The target is the bacterial phosphoesterase HXTX.

Target sequence: MKTLHPLILTAKIADADLQPFDDLRQKHFPPDRNFLRAHLTMFHRLPGEYIDKIIEDLQDVAEVHSATAEVSGIRHLGAGVAFTITSPELLEIHLRLKQVWRPWLGGQDMQKWQPHITIQNKVSRTTADATYQKLAAEFRPHSIEIVGLDLWRYMGGPWEHNTSQAFRPWLDR

Starting minibinder: QAEFPSDGSYSPPALRRYLRAQGVDVDRLAAMDDDEAWRYLKRKLPDVNLSEDSAFLDILYAVYNQ

Predicted complex (target, then binder):
Amino acid sequence: MKTLHPLILTAKIADADLQPFDDLRQKHFPPDRNFLRAHLTMFHRLPGEYIDKIIEDLQDVAEVHSATAEVSGIRHLGAGVAFTITSPELLEIHLRLKQVWRPWLGGQDMQKWQPHITIQNKVSRTTADATYQKLAAEFRPHSIEIVGLDLWRYMGGPWEHNTSQAFRPWLDR
Amino acid sequence: QAEFPSDGSYSPPALRRYLRAQGVDVDRLAAMDDDEAWRYLKRKLPDVNLSEDSAFLDILYAVYNQ
């Protein structure tokens, strides 16, 4: 597949749960290269030429309840740092979409999906080592809430939000 | 050795200059499909983590907008 209008799909994390990662990204990501808030990418490059079909598929898979995901580790990227995310529910959604979208997917999105939230990239190895050592020493696994899916248009660096599909919230007890 | 654009520029011309300096054939890359481009860039840029952030998108955008 080849597209001139790439779309990106991210998992939508509850604002209160996302904020600490975004704070770390603001602190550690080079400010002149940081066009984005913290995010959890599910698919990196979808064909915008088929956006109506993609939105329809997102609506179909979003008929689920909000899910808990675990922030399960921290990973050195060589030029940065990311947190690893584990979620059986989100993995199931990713597999369903991957099956449907397979004819469109390139090598990046055909790989085994390793969910993560990048808070630093595009720095020297020495800077990444220091950030990794500090954050790894402080790291504690904890839970975050996945509340939907966000679709973005790639704009040559920055991303432009297109639409959200909300998951069903749990009713009060 | 130059890092993946160390001057803070994400402009298509700057990224294309970086790619050429790393031995990437930018014109051939622009003609590849996504699978071939992915395998080619993984080989040519082994120290760049193409799976992280939007690096692959940035590169493809730069070569398509020559």

Every structure and outcome here comes from computation, and none has been measured at the bench.

We begin with D53W, and predicted affinity is lower. The binder's D53 sits in a loop, just grazing the target's F29, H44, N121 and K122. With tryptophan there, the binder can't be placed reliably, so we can only infer that the large ring is hard to accommodate.

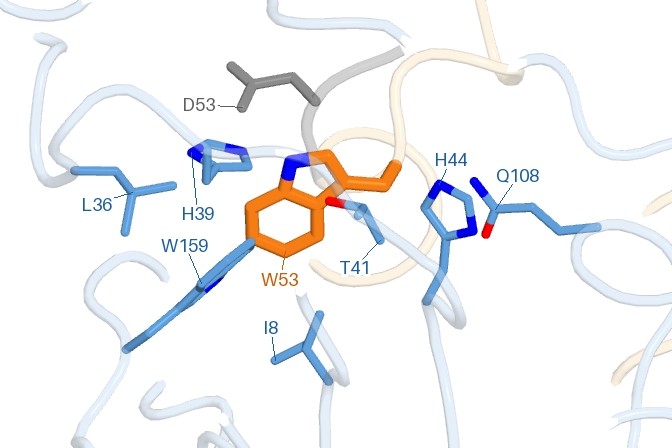
D53W laid onto the earlier pose, with the old side chain in gray, the new one in orange, and target residues including H39, H44 and W159 in blue. Here and below, any dashes link polar atoms that lie close in one sampled model; a bond that most other predictions lack is treated as absent in the text.

In the next round, F4I leaves predicted affinity essentially unchanged. Neither side chain keeps a steady hold on the target from this binder loop, so there is little to gain or lose.

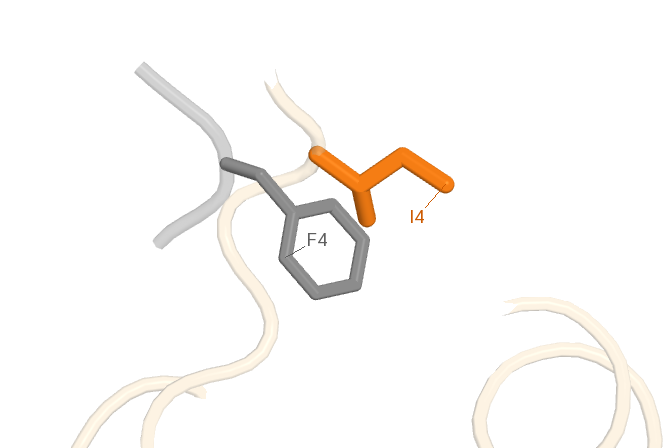
F4I, with no target residue near enough to be drawn.

D58E also ranks level with the reference. In the binder's fourth helix, D58 hydrogen bonds to the target's Y154, whereas the longer glutamate only brushes it. Other contacts come and go, so either that bond is dispensable or its loss is offset.

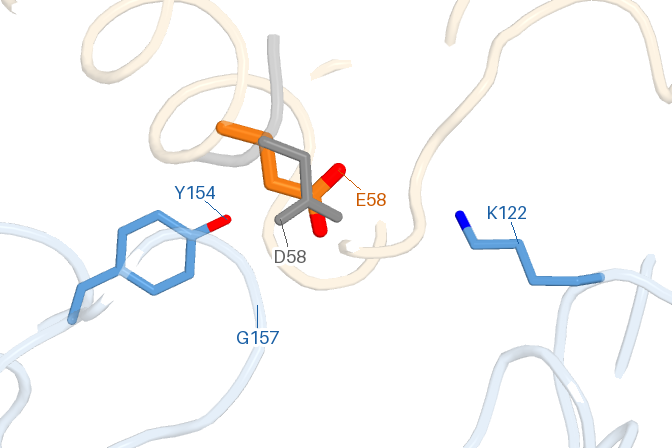
D58E with target residues K122, Y154 and G157.

With Y10K, the modelled interaction holds steady. The binder's loop tyrosine rests against the target's K122. Lysine leans on the target's F35 instead, and brings its positive charge close to that of K122 at no evident net cost.

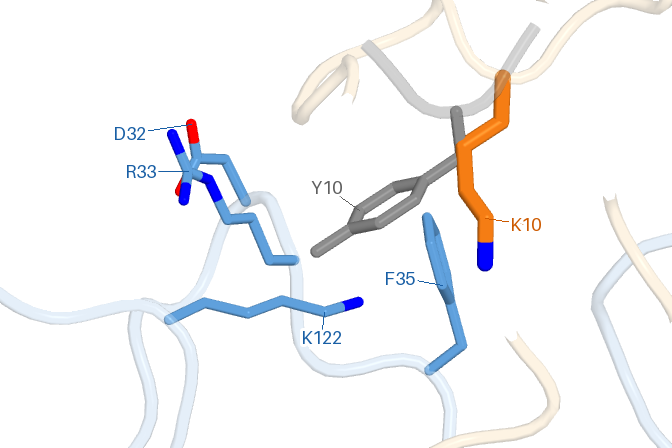
Y10K with target residues R33, F35 and K122.

F56K is expected to reduce affinity sharply. The phenylalanine, in the binder's fourth helix, lies against the target's Q108, and the lysine variant has no dependable docking arrangement. Plausibly this spot needs a nonpolar surface, which a flexible, charged side chain supplies poorly.

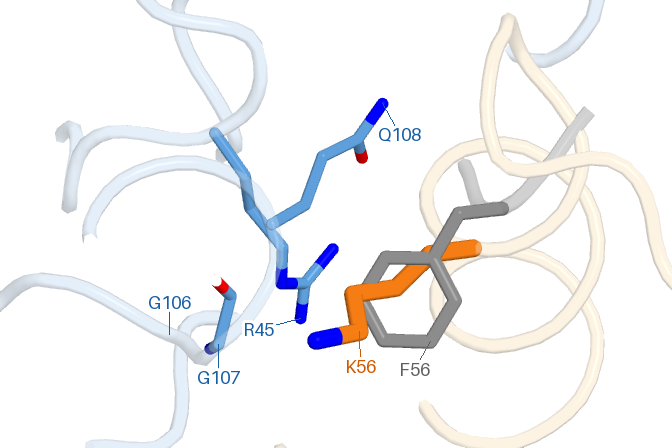
F56K with target residues R45, G107 and Q108.

Back in the binder's loop, D53K ranks far lower, and again no trustworthy complex emerges. Reversing the charge near the target's K122 could be repulsive. But neutral tryptophan also does poorly, so the shared lesson may be that a small, acidic residue fits here, however light its contacts look.

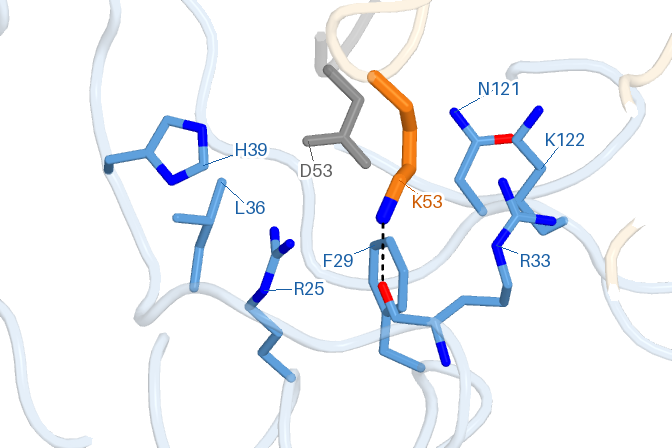
D53K with target residues including F29, R33, N121 and K122.

Next door, E52D makes no real difference in silico. The binder's glutamate forms a salt bridge with the target's R75, touches L77 and hydrogen bonds to H116. The shorter aspartate trades all that for a hydrogen bond to the target's N121, suggesting that none of the original contacts is essential.

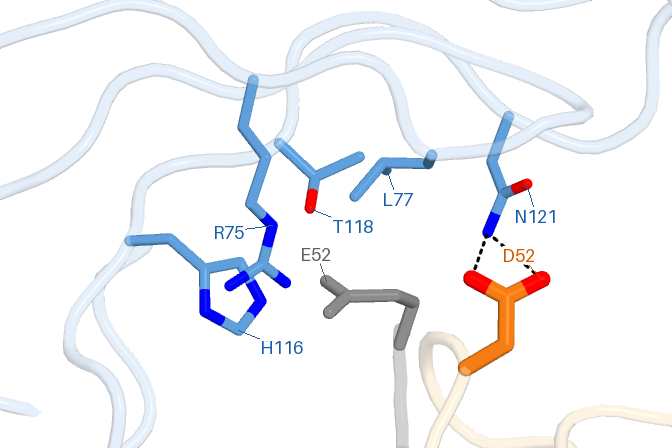
E52D with target residues R75, L77, H116 and N121.

Now take L57N: the modelled interaction gets much stronger. Leucine, in the binder's fourth helix, nestles against the target's P6, I8, R45 and Y154, which looks like a sensible home for a hydrophobic residue. Yet asparagine keeps the Y154 contact while hydrogen bonding to the target's R45 and the backbone of its H44. The likely explanation is that its amide satisfies polar groups that leucine can only cover.

The gain comes even though the binder's W38, E52 and F56 lose contacts with the target's Q111, R75 and Q108, respectively. We carry L57N forward as the new reference.

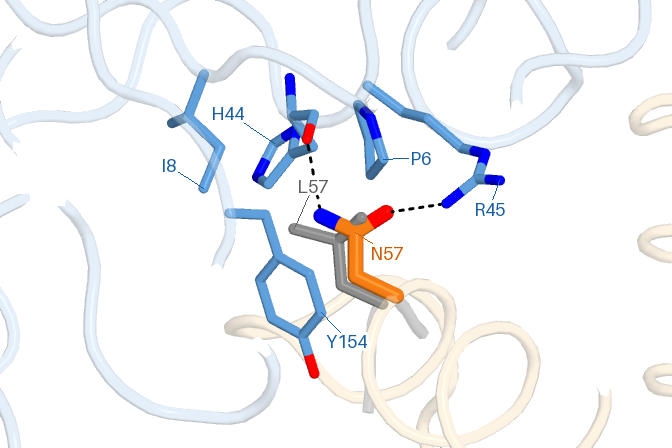
L57N with target residues P6, I8, H44, R45 and Y154.

Against this reference, Y61F ranks about the same. One helical turn beyond the binder's N57, either ring lies against the target's Y154 and G156, so the tyrosine hydroxyl appears to add little.

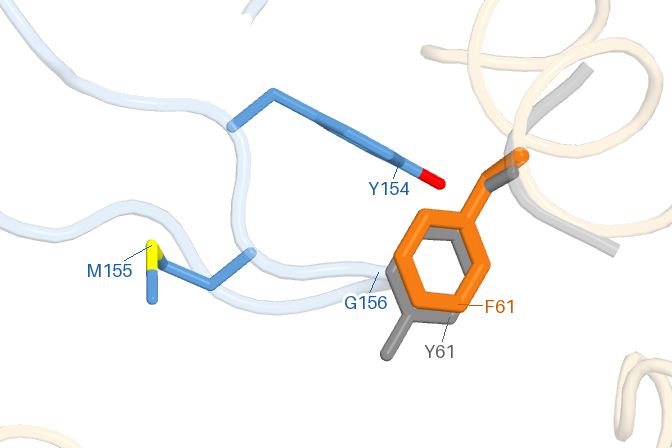
Y61F with target residues Y154, M155 and G156.

With N57F, predicted affinity is far lower. The binder gives up the amide that bonds to the target's H44 and R45, and no convincing bound arrangement is found. Phenylalanine can't make those hydrogen bonds, and its bulk may crowd the site as well.

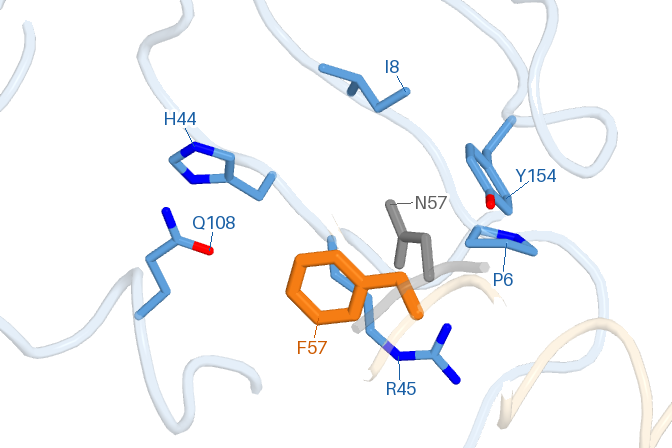
N57F with target residues including H44, R45 and Y154.

N57V underperforms in silico. Valine still touches the target's H44, R45 and Y154, but without the hydrogen bonds, and the binder's D34 and D58 lose some contacts while a few others form. Asparagine has now outranked nonpolar residues of three sizes, which points to hydrogen bonding as its advantage.

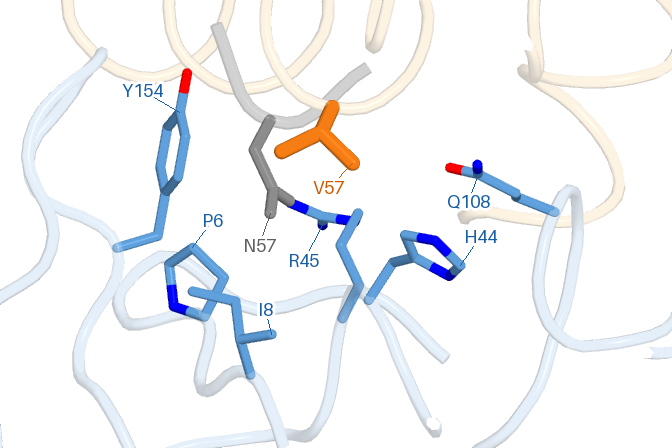
N57V with target residues including H44, R45 and Y154.

The mutation Y61P ranks far below the reference. The binder loses the ring that meets the target's Y154 and G156, and its placement becomes uncertain. Proline also lacks the backbone NH that a helix relies on, so we can't separate lost contact from a distorted fourth helix.

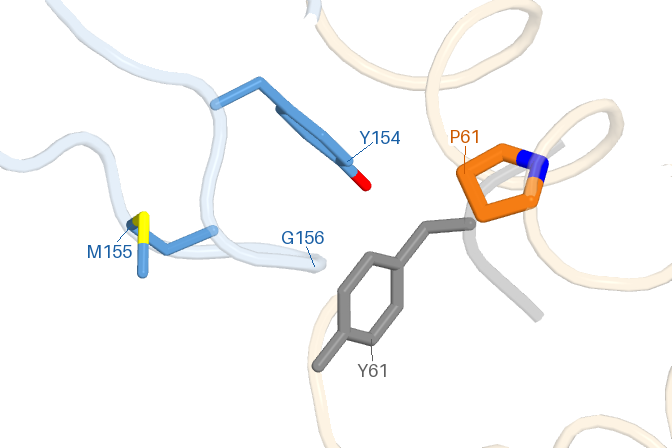
Y61P with target residues Y154, M155 and G156.

For D58Y, predicted affinity hardly moves. In the reference, the binder's D58 bonds to the target's Y154 through both backbone and side chain, while tyrosine merely skims Y154 and G156. Together with the glutamate result, this suggests a tolerant position.

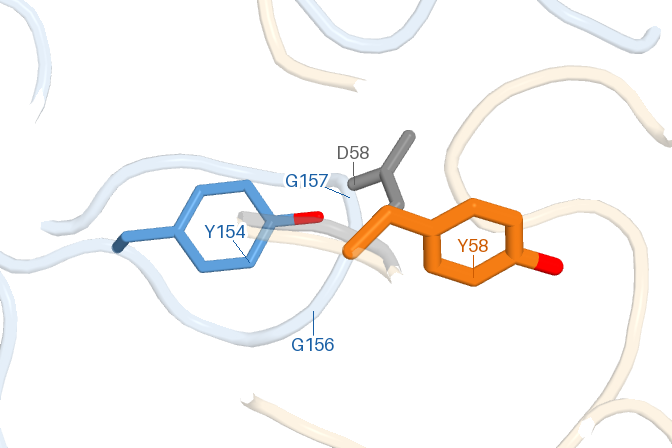
D58Y with target residues Y154, G156 and G157.

S6T comes out even with the reference. Threonine's extra methyl group accompanies a firmer contact between this binder loop and the target's K122, and the binder's E52 gains a hydrogen bond to the target's T118. Neither registers in the outcome.

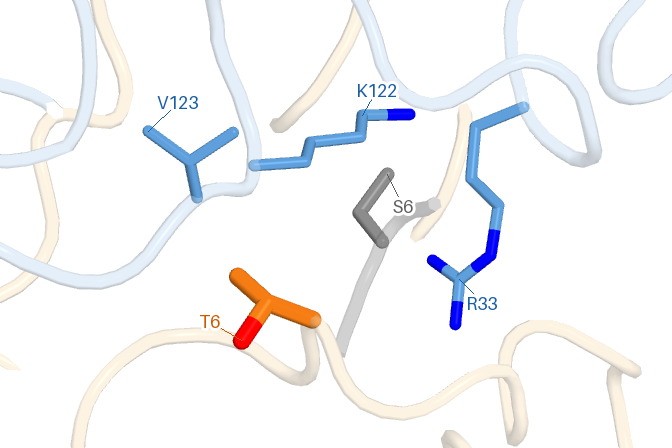
S6T with target residues R33, K122 and V123, and the old binder laid onto the new pose.

Its neighbor's mutation, D7Q, has no appreciable effect on the modelled interaction. The binder's aspartate makes glancing contact with the target's D32, R33 and F35, and glutamine does the same with R33 and K122. The charge seems unimportant at this fringe.

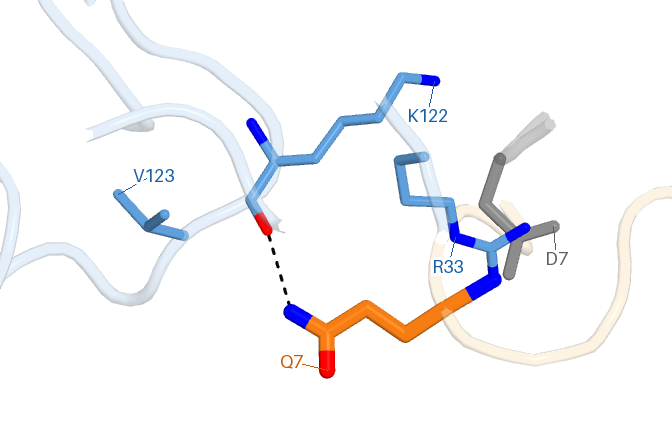
D7Q with target residues R33, K122 and V123, and the old binder laid onto the new pose.

In the binder's third helix, D35N leaves the ranking where it is. Both side chains only brush the target around M1, G106 and G107, so removing the charge apparently disturbs little.

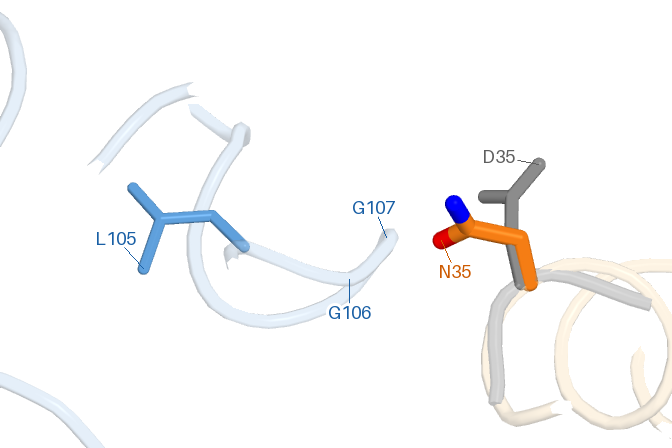
D35N with target residues L105, G106 and G107.

This round brings S51N, which is expected to enhance affinity. The binder's loop serine hydrogen bonds to the target's Q111 and, through its backbone, to Q108. Asparagine retains only the Q111 bond, so the local contacts don't explain the gain.

Elsewhere, though, the binder's Y10, W38 and E52 settle against the target's K122, Q111 and H116, respectively. Perhaps the longer side chain lets the binder seat itself better. We keep S51N.

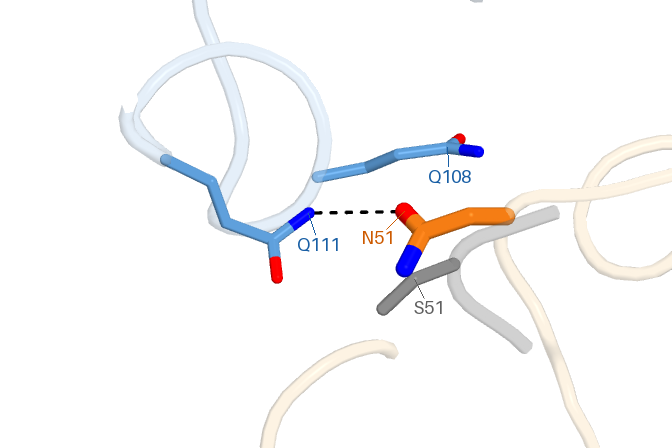
S51N with target residues Q108 and Q111.

The best design overall therefore carries L57N and S51N. It ranks far higher than the start, and its interface is predicted with confidence.

Final minibinder: QAEFPSDGSYSPPALRRYLRAQGVDVDRLAAMDDDEAWRYLKRKLPDVNLNEDSAFNDILYAVYNQ

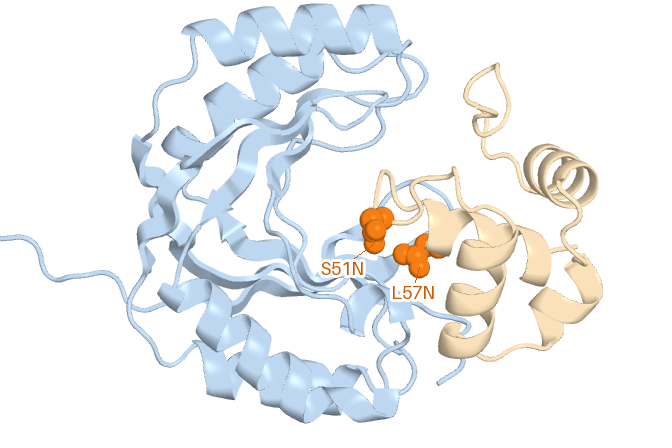
The final complex, with the target in pale blue, the binder in pale orange, and the side chains that differ from the start as orange spheres.

So what does this target want? Above all, the predictions favor asparagine at binder position 57, hydrogen bonding to the target's R45 and H44 backbone while resting against Y154. They also prefer asparagine to serine at binder position 51, facing the target's Q111.

Around these, they favor keeping the binder's D53 near the target's N121 and K122, its F56 against the target's R45 and Q108, and an aromatic ring at position 61 against the target's Y154 and G156. The binder's D34, W38, L60 and Y64 also line the modelled interface, although no mutation tests them.

Binder positions 4, 6, 7, 10, 35, 52 and 58 tolerate the substitutions tried. What the predictions warn against in the binder is a nonpolar residue at 57, tryptophan or lysine at 53, lysine at 56, and proline at 61.